Designing a nanobody against a Nostoc CopG domain protein

A lysine midway along a target helix offers a binder two things: a charged tip for polar partners and a long hydrocarbon stem for nonpolar ones. It belongs to a ribbon-helix-helix CopG domain-containing protein from Nostoc, and the binder is a 122-residue nanobody. All structures here are computed, and every verdict on binding is a prediction drawn from those models, with nothing measured.

Target sequence: MKSKESISYNTDPATMSSAVIAATAMGVSIEEIVRRAIREFASSLQSETRNCKEGRSKATTVYIYDEPTKRILQDTVTRTHLTKSTVVHKCLKKYLECYKLQIKQELEMLKDRLDRAAEVLAA

Starting nanobody: QVQLQESGGGLVQAGGSLRLSCAASGTISSILLYGWYRQAPGKERELVASILITGTTNYADSVKGRFTISRDNAKNTVYLQMNSLKPEDTAVYYCAVATLDSDDPDSFYDYWGQGTQVTVSS

Backbone model:
């Protein structure tokens, strides 16, 4: 493993809020959510004429540690002529749309496990 | 179907405190998390704080250490305690909830309140 790569990207507040919820529900970091999104959805991205018109405020920085994900990201940038920031943003949106129900179900299951653990400790 | 009603907004001097409340009614057993969002004029809506059914909380960096989200299960109410208020906290504050029922692909939050105005004067 060579070195960490930090990626600063802009996204809308609603997308960032949903990513935080996803990370919490799945018990993983935001970086892991971003890695999963890139790995699954980067290949589906096209050079495109549709522009995102959502206002973006502050850049968010994530770290990508693994070479396969870094390669997928760079290859996608080369293929699509999108910026790294746009690739990450689009992949993240696709991930959250695709897995919304699963993320909610994981939250419910997590609550059930915590309630069960509390019950056992009270016995 | 969940209905949300915010209260507790108003005008306060910088350095002051306010406590917002959001009372939930309807199918409240289906609620997986509560969120507080805010929107200032000319800015986009942003997350302030959230609390999952597990009790886990999350805060925007801009409010950490000053704001506290909490809930009272007996009253089906979520609160936002806002201390050390600054003029940049001026915004309309919205309560939102996520349930299993949503099919909106762009948001986890299925239901939103009407909002309550918070104004912090210098």
């Amino acid at each position: 493993m060579k070195s960490k790569e930090s990626i600063s990207y802009n996204t809308d507040p609603a997308t960032m809020s949903s990513a935080v919820i996803a990370a919490t529900a799945m018990g993983v970091s935001i970086e892991e959510i971003v890695r999963r999104a890139i790995r699954e959805f980067a290949s589906s991205l096209q050079s495109e004429t549709r522009n995102c018109k959502e206002g973006r405020s502050k850049a968010t920085t994530v770290y990508i540690y693994d070479e396969p994900t870094k390669r997928i990201l760079q290859d996608t940038v080369t293929r699509t002529h999108l910026t790294k920031s746009t690739v990450v943003h689009k992949c993240l949106k696709k991930y959250l749309e695709c897995y919304k129900l699963q993320i909610k179900q994981e939250l419910e299951m997590l609550k059930d496990r915590l309630d069960r653990a509390a019950e056992v400790l009270a016995a | 179907q969940v209905q949300l009603q915010e209260s507790g907004g108003g005008l306060v001097q910088a350095g002051g405190s306010l406590r917002l409340s959001c009372a939930a009614s309807g199918t409240i057993s289906s609620i997986l998390l509560y969120g507080w969002y805010r929107q200032a004029p000319g800015k986009e809506r942003e997350l302030v704080a959230s609390i999952l059914i597990t009790g886990t909380t999350n805060y925007a960096d801009s409010v950490k250490g000053r704001f506290t989200i909490s809930r009272d299960n007996a009253k089906n109410t979520v609160y936002l305690q806002m201390n050390s208020l600054k003029p940049e906290d001026t915004a309309v504050y919205y309560c939102a909830v996520a349930t299993l029922d949503s099919d909106d692909p762009d948001s986890f939050y299925d239901y939103w309140g009407q909002g309550t105005q918070v104004t912090v004067s210098s």

Residues are numbered sequentially along each chain, without an antibody numbering scheme, and mutations are always in the nanobody. The lysine is target Lys104. At the start, the nanobody's CDR3 loop meets it and nearby target Lys100, while CDR2 reaches target Val20, Thr24 and the stretch from Leu107 to Leu114. Each trial is made from, and compared with, the best design so far.

What do p.Tyr109Phe and p.Asp110Tyr do in CDR3? The variant underperforms in silico. In the starting design, Tyr109 rests against target Ile21 and Asp110 forms a salt bridge with target Lys104. The mutations remove a hydroxyl and a negative charge, and the complex can no longer be modelled reliably. Losing the salt bridge is a plausible cause, though neither change is tested alone.

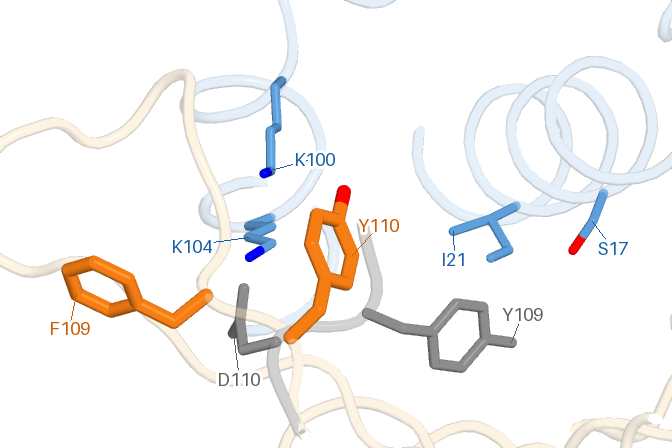
Close-up of p.Tyr109Phe and p.Asp110Tyr near target Ile21 and Lys104, with old side chains gray, new ones orange and target residues blue. Dashes in these pictures mark polar contacts in a single prediction; only those that persist from model to model count as bonds in the text.

How does CDR3 take p.Ser107Asp with p.Asp110Val? Predicted affinity is lower. Ser107 hydrogen-bonds to target Lys100 through its backbone, and valine cannot replace the salt bridge from Asp110. The variant's placement is uncertain, but an acid added elsewhere in the loop does not appear to compensate.

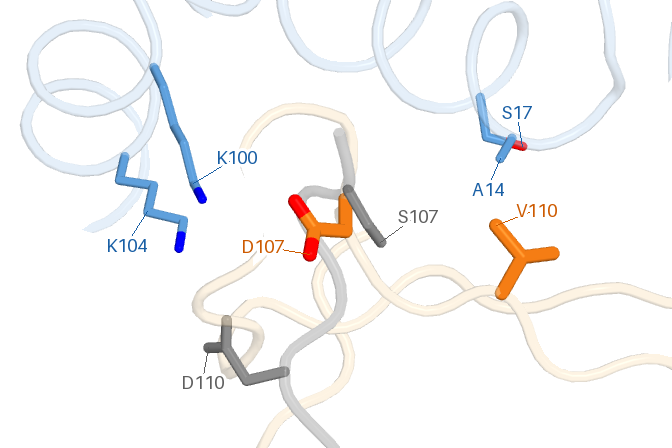
Close-up of p.Ser107Asp and p.Asp110Val with target Ser17, Lys100 and Lys104.

What about p.Leu32His and p.Leu33Glu in CDR1? The calculation disfavors them. Leu32 lies against target Lys104 and Glu108, and Leu33 against target Ile21. No dependable binding arrangement emerges, perhaps because a polar ring and a charge are poor partners for the hydrocarbon that the leucines cover.

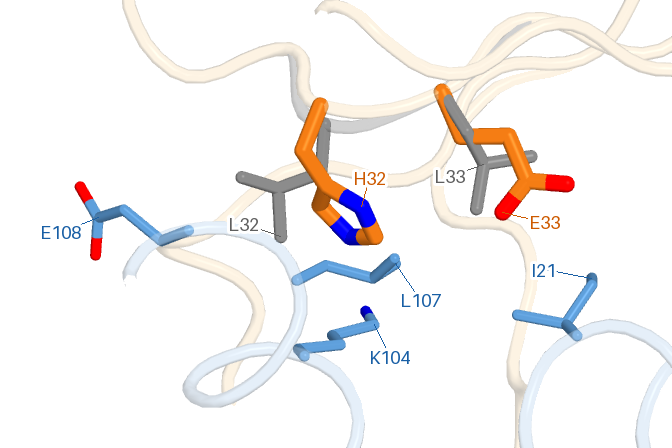
Close-up of p.Leu32His and p.Leu33Glu with target Ile21, Lys104 and Glu108.

How do p.Ser30Asp in CDR1 and p.Asn58Tyr in CDR2 fare? They are predicted to strengthen binding. Position 30 has no consistent target contact before or after. Asn58 meets only target Val20, whereas Tyr58 also covers target Met16 and Ser17. The ring's broader reach along this helix is the likelier explanation, and both mutations are carried forward.

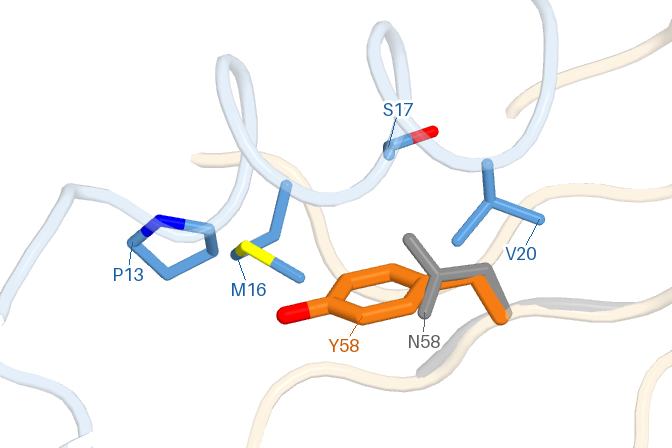
Close-up of p.Asn58Tyr with target Pro13, Met16, Ser17 and Val20.

What follows from p.Thr56Asn in CDR2 and p.Ser107His in CDR3? This pair is predicted to destabilize the complex. Thr56 only grazes target Val20 and Thr24, and Ser107 bonds to target Lys100 through backbone atoms that histidine also has. With no trustworthy model of the variant, the contacts leave the result unexplained.

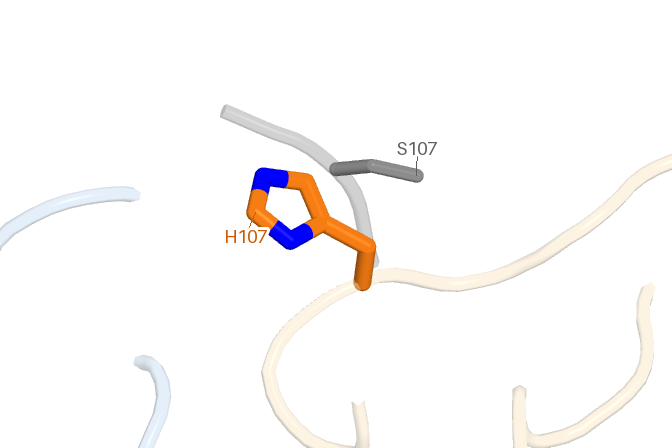
Close-up of p.Ser107His, with no target residue near enough to be drawn.

What happens with p.Ile53Tyr and p.Thr54Ile in CDR2? The variant outperforms the best design so far in silico by a wide margin. Ile53 touches only target Lys111, while Tyr53 extends to target Leu114 and Asp115 and hydrogen-bonds to that aspartate. Ile54 keeps threonine's contacts with target Leu110 and Leu114 but leaves target Thr24. A ring with a polar tip seems suited to the mixed surface, and isoleucine to the leucines. Both are kept, and their shares of the gain are unknown.

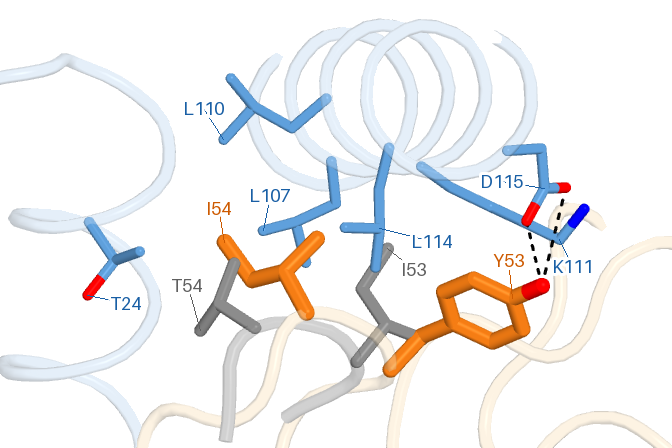
Close-up of p.Ile53Tyr and p.Thr54Ile with target Leu110, Lys111, Leu114 and Asp115.

How do p.Asp30Glu in CDR1 and p.Phe108Gly in CDR3 compare? Predicted affinity is much lower. Asp30 now sits near the like charge of target Glu108, and glutamate retains that charge. Phe108 nestles among target Ser18, Ile21, Lys100, Ile103 and Lys104, with a backbone hydrogen bond to Lys104. The variant cannot be placed with confidence; glycine probably empties that space and loosens the loop.

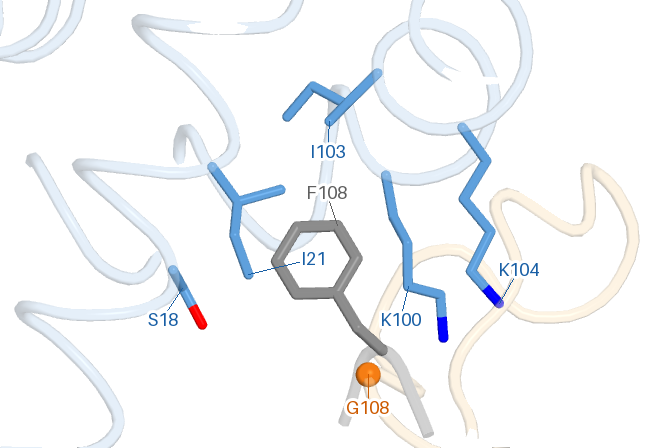
Close-up of p.Phe108Gly with target Ser18, Ile21, Lys100, Ile103 and Lys104.

What is the effect of p.Ile31Leu in CDR1 with p.Leu100Phe in CDR3? Predicted affinity is essentially unchanged. Position 31 loses a faint contact with target Lys111. Leu100 lies on target Lys104, Gln105 and Glu108, while Phe100 shifts to target Ile103, Lys104 and Leu107. Nanobody Asp101 gains a salt bridge to target Lys104, but nanobody Leu32 and Thr99 lose their contacts with it. The exchanges appear to cancel, and neither mutation is kept.

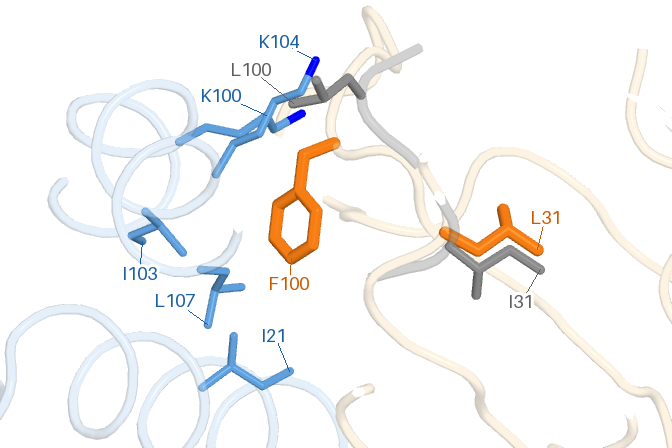
Close-up of p.Ile31Leu and p.Leu100Phe with target Ile103, Lys104 and Leu107.

Where do p.Leu32Asp in CDR1 and p.Pro105Asn in CDR3 lead? They are predicted to weaken binding sharply. Leu32 covers target Lys104, Leu107 and Glu108, while Pro105 just brushes target Glu97 and Lys100. The new complex is too uncertain to read. Aspartate would put an acid beside target Glu108, and removing proline may also make CDR3 less rigid.

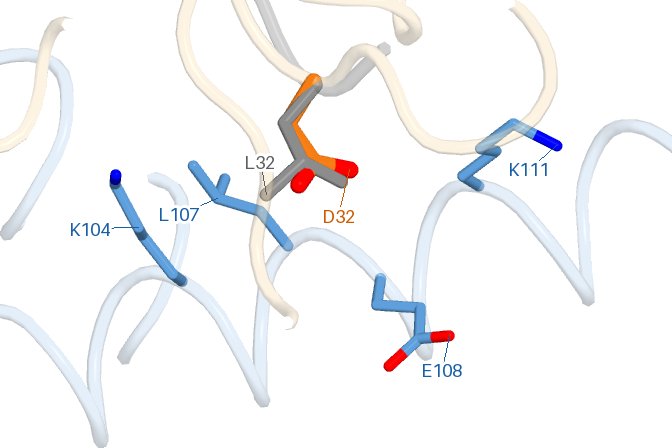
Close-up of p.Leu32Asp with target Lys104, Leu107, Glu108 and Lys111.

What if p.Asp30Glu in CDR1 comes with p.Tyr58Met in CDR2? The variant underperforms in silico. Glu30 makes no lasting target contact and no longer sits by target Glu108. Tyr58 spans target Pro13, Met16, Ser17 and Val20; Met58 keeps the last two and adds target Ile21, but gives up Pro13 and Met16. A flexible chain seems to cover this end of the helix less well than a flat ring.

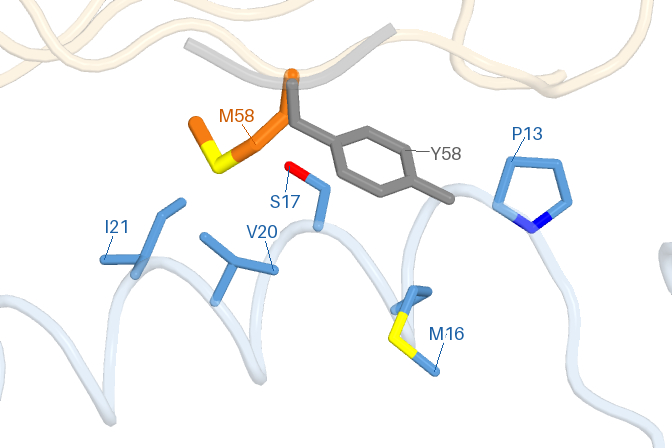
Close-up of p.Tyr58Met with target Pro13, Met16, Ser17, Val20 and Ile21.

How does CDR3 respond to p.Phe108Leu and p.Asp110Tyr? The calculation strongly disfavors the pair, and it yields no reliable bound structure. Leucine is hydrophobic but may not fill the space that Phe108 occupies between target Ile21 and Lys104. Tyrosine also removes the salt bridge to that lysine, so either change could be responsible.

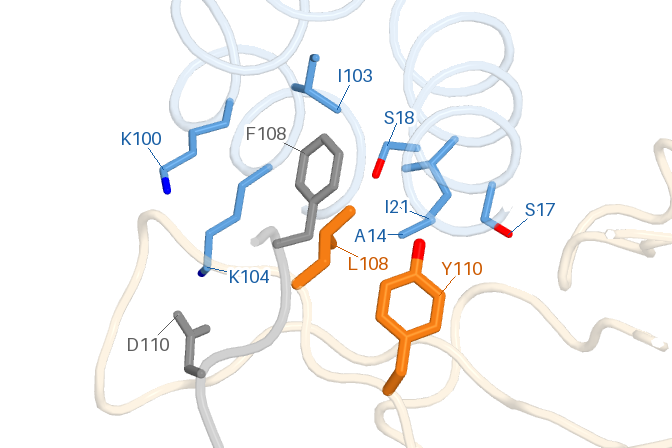
Close-up of p.Phe108Leu and p.Asp110Tyr with target Ile21, Lys100, Ile103 and Lys104.

What comes of p.Leu33Ala in CDR1 and p.Leu52Gln in CDR2? They are predicted to stabilize the complex. Ala33 keeps only a light touch on target Ile21. Gln52 retains leucine's contacts with target Ile21 and Thr24, drops target Leu107 and adds a hydrogen bond to Thr24. Nanobody Ile54 also reaches that threonine, while Tyr58 loses target Val20 and Phe108 loses target Ser18 and Ile103. Giving the threonine a polar partner may outweigh the lost packing. Both mutations join the best design so far.

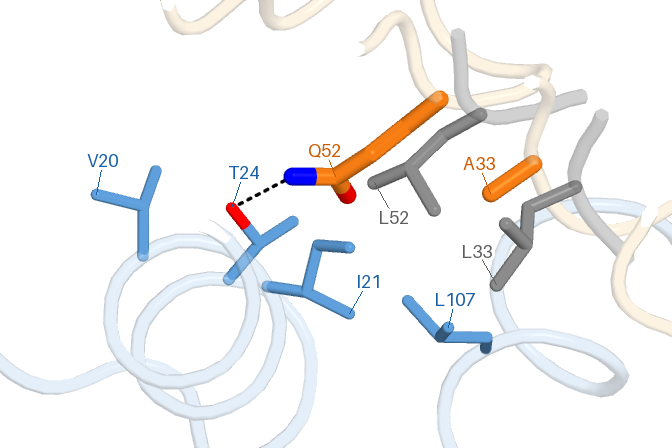
Close-up of p.Leu33Ala and p.Leu52Gln with target Ile21, Thr24 and Leu107.

What is the result of p.Tyr53Phe in CDR2 with p.Phe108Tyr in CDR3? Predicted affinity falls steeply. Without its hydroxyl, Phe53 loses the hydrogen bond to target Asp115 and moves from Leu114 toward target Leu107 and Leu110. Tyr108 adds contacts with target Ser18, Leu96 and Ile103, including a hydrogen bond to the Leu96 backbone. Extra contacts thus need not mean a better prediction. The lost bond to Asp115 may matter more, or the new hydroxyl may be costly to bury.

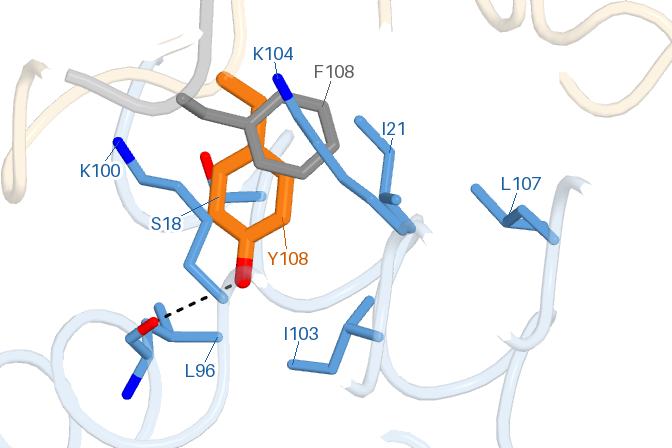
Close-up of p.Phe108Tyr with target Ser18, Ile21, Leu96, Ile103 and Lys104.

How do p.Leu100Trp and p.Phe108Lys perform in CDR3? They are predicted to destabilize the complex severely, and the binding position becomes unclear. Tryptophan may be too bulky where Leu100 meets target Lys104, Gln105 and Glu108. Lysine would bring a positive charge to where the Phe108 ring lies against target Lys100 and Lys104, inviting repulsion.

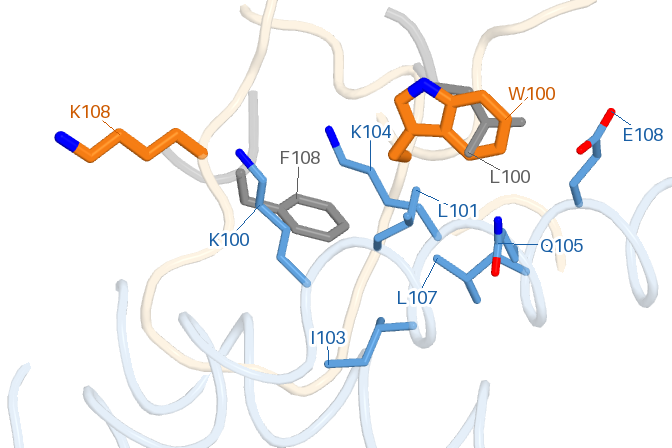
Close-up of p.Leu100Trp and p.Phe108Lys with target Lys100, Lys104, Gln105 and Glu108.

What do p.Leu32Phe in CDR1 and p.Ser102Asn in CDR3 bring? The variant badly underperforms in silico, and its model is unreliable. Phenylalanine is nonpolar like Leu32, but its rigid ring may not fit among target Lys104, Leu107 and Glu108. Asparagine could also upset the geometry of the hydrogen bond from Ser102 to target Lys100.

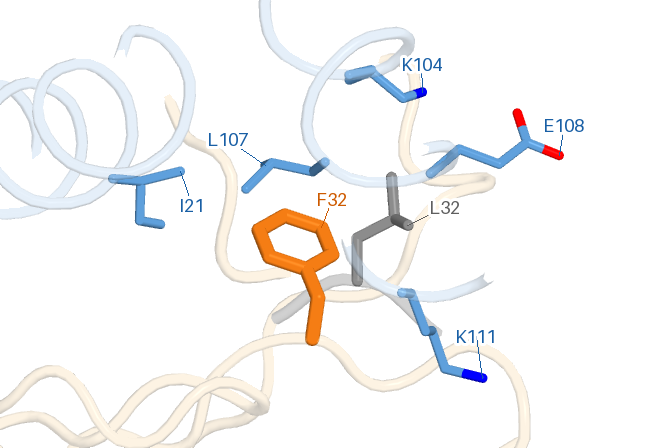
Close-up of p.Leu32Phe with target Ile21, Lys104, Leu107 and Glu108.

How does CDR2 take p.Tyr53Met with p.Tyr58Arg? This pair is heavily disfavored by the calculation, which finds no convincing complex. Methionine cannot reproduce the hydrogen bond from Tyr53 to target Asp115. Arginine brings a charge to where Tyr58 covers the uncharged target Pro13, Met16 and Ser17. Both losses probably contribute.

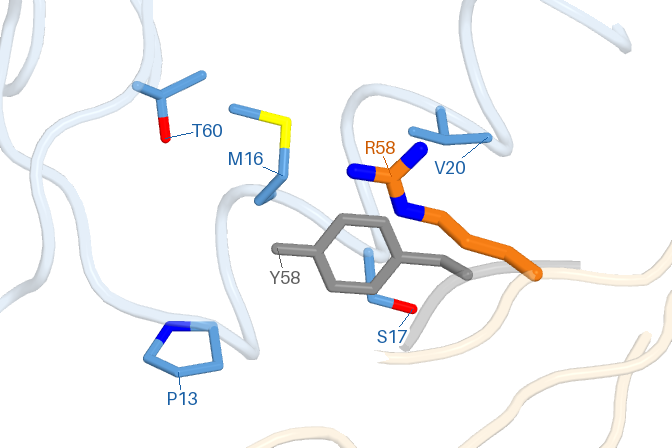
Close-up of p.Tyr58Arg with target Pro13, Met16, Ser17 and Val20.

What about p.Leu32Ala in CDR1 and p.Tyr58Asn in CDR2? They are predicted to weaken binding greatly, with the variant's placement left in doubt. Alanine is probably too short to cover target Lys104, Leu107 and Glu108 as Leu32 does. Asparagine returns position 58 to its starting residue, giving up the ring that reaches target Pro13 and Met16.

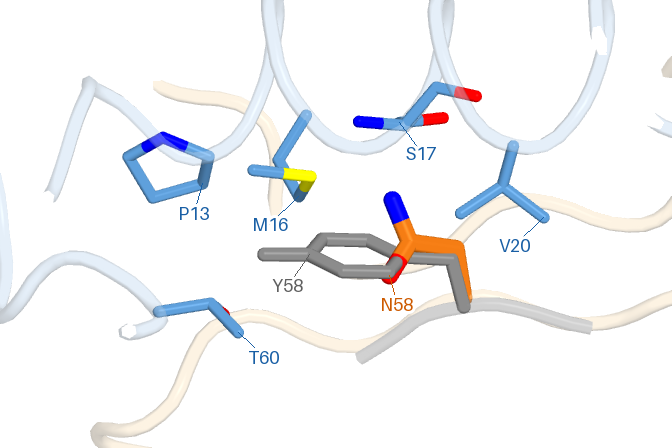
Close-up of p.Tyr58Asn with target Pro13, Met16, Ser17 and Val20.

The best design overall carries p.Ser30Asp, p.Leu33Ala, p.Leu52Gln, p.Ile53Tyr, p.Thr54Ile and p.Asn58Tyr. Its interface is modelled with confidence, and it far outperforms the starting nanobody in silico.

Final nanobody: QVQLQESGGGLVQAGGSLRLSCAASGTISDILAYGWYRQAPGKERELVASIQYIGTTYYADSVKGRFTISRDNAKNTVYLQMNSLKPEDTAVYYCAVATLDSDDPDSFYDYWGQGTQVTVSS

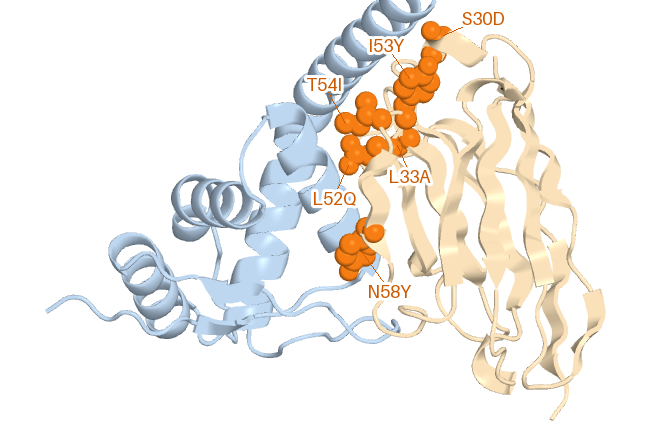
The whole final complex, with the target pale blue, the nanobody pale orange and side chains that differ from the start as orange spheres.

What does this target want from a binder? Around target Lys100 and Lys104, the predictions favor the original CDR3: a phenylalanine ring at nanobody position 108, an acid at 110 for the salt bridge, and hydrogen bonds from Ser102 and the loop backbone. They also favor a medium-sized aliphatic side chain, leucine, at position 32 against target Lys104, Leu107 and Glu108.

In CDR2, the predictions favor a glutamine at 52 to hydrogen-bond with target Thr24, a tyrosine at 53 to reach target Asp115, an isoleucine at 54 against target Leu110 and Leu114, and a tyrosine at 58 over target Pro13, Met16 and Ser17. Nanobody position 33 can be small, and 100 tolerates phenylalanine.

Avoid replacing nanobody Leu32, Phe108 or Asp110, removing the hydroxyl of Tyr53 or the ring of Tyr58, and putting charges on nonpolar patches. Because every trial pairs two mutations, these predicted preferences are inferences, best supported where several different replacements point the same way.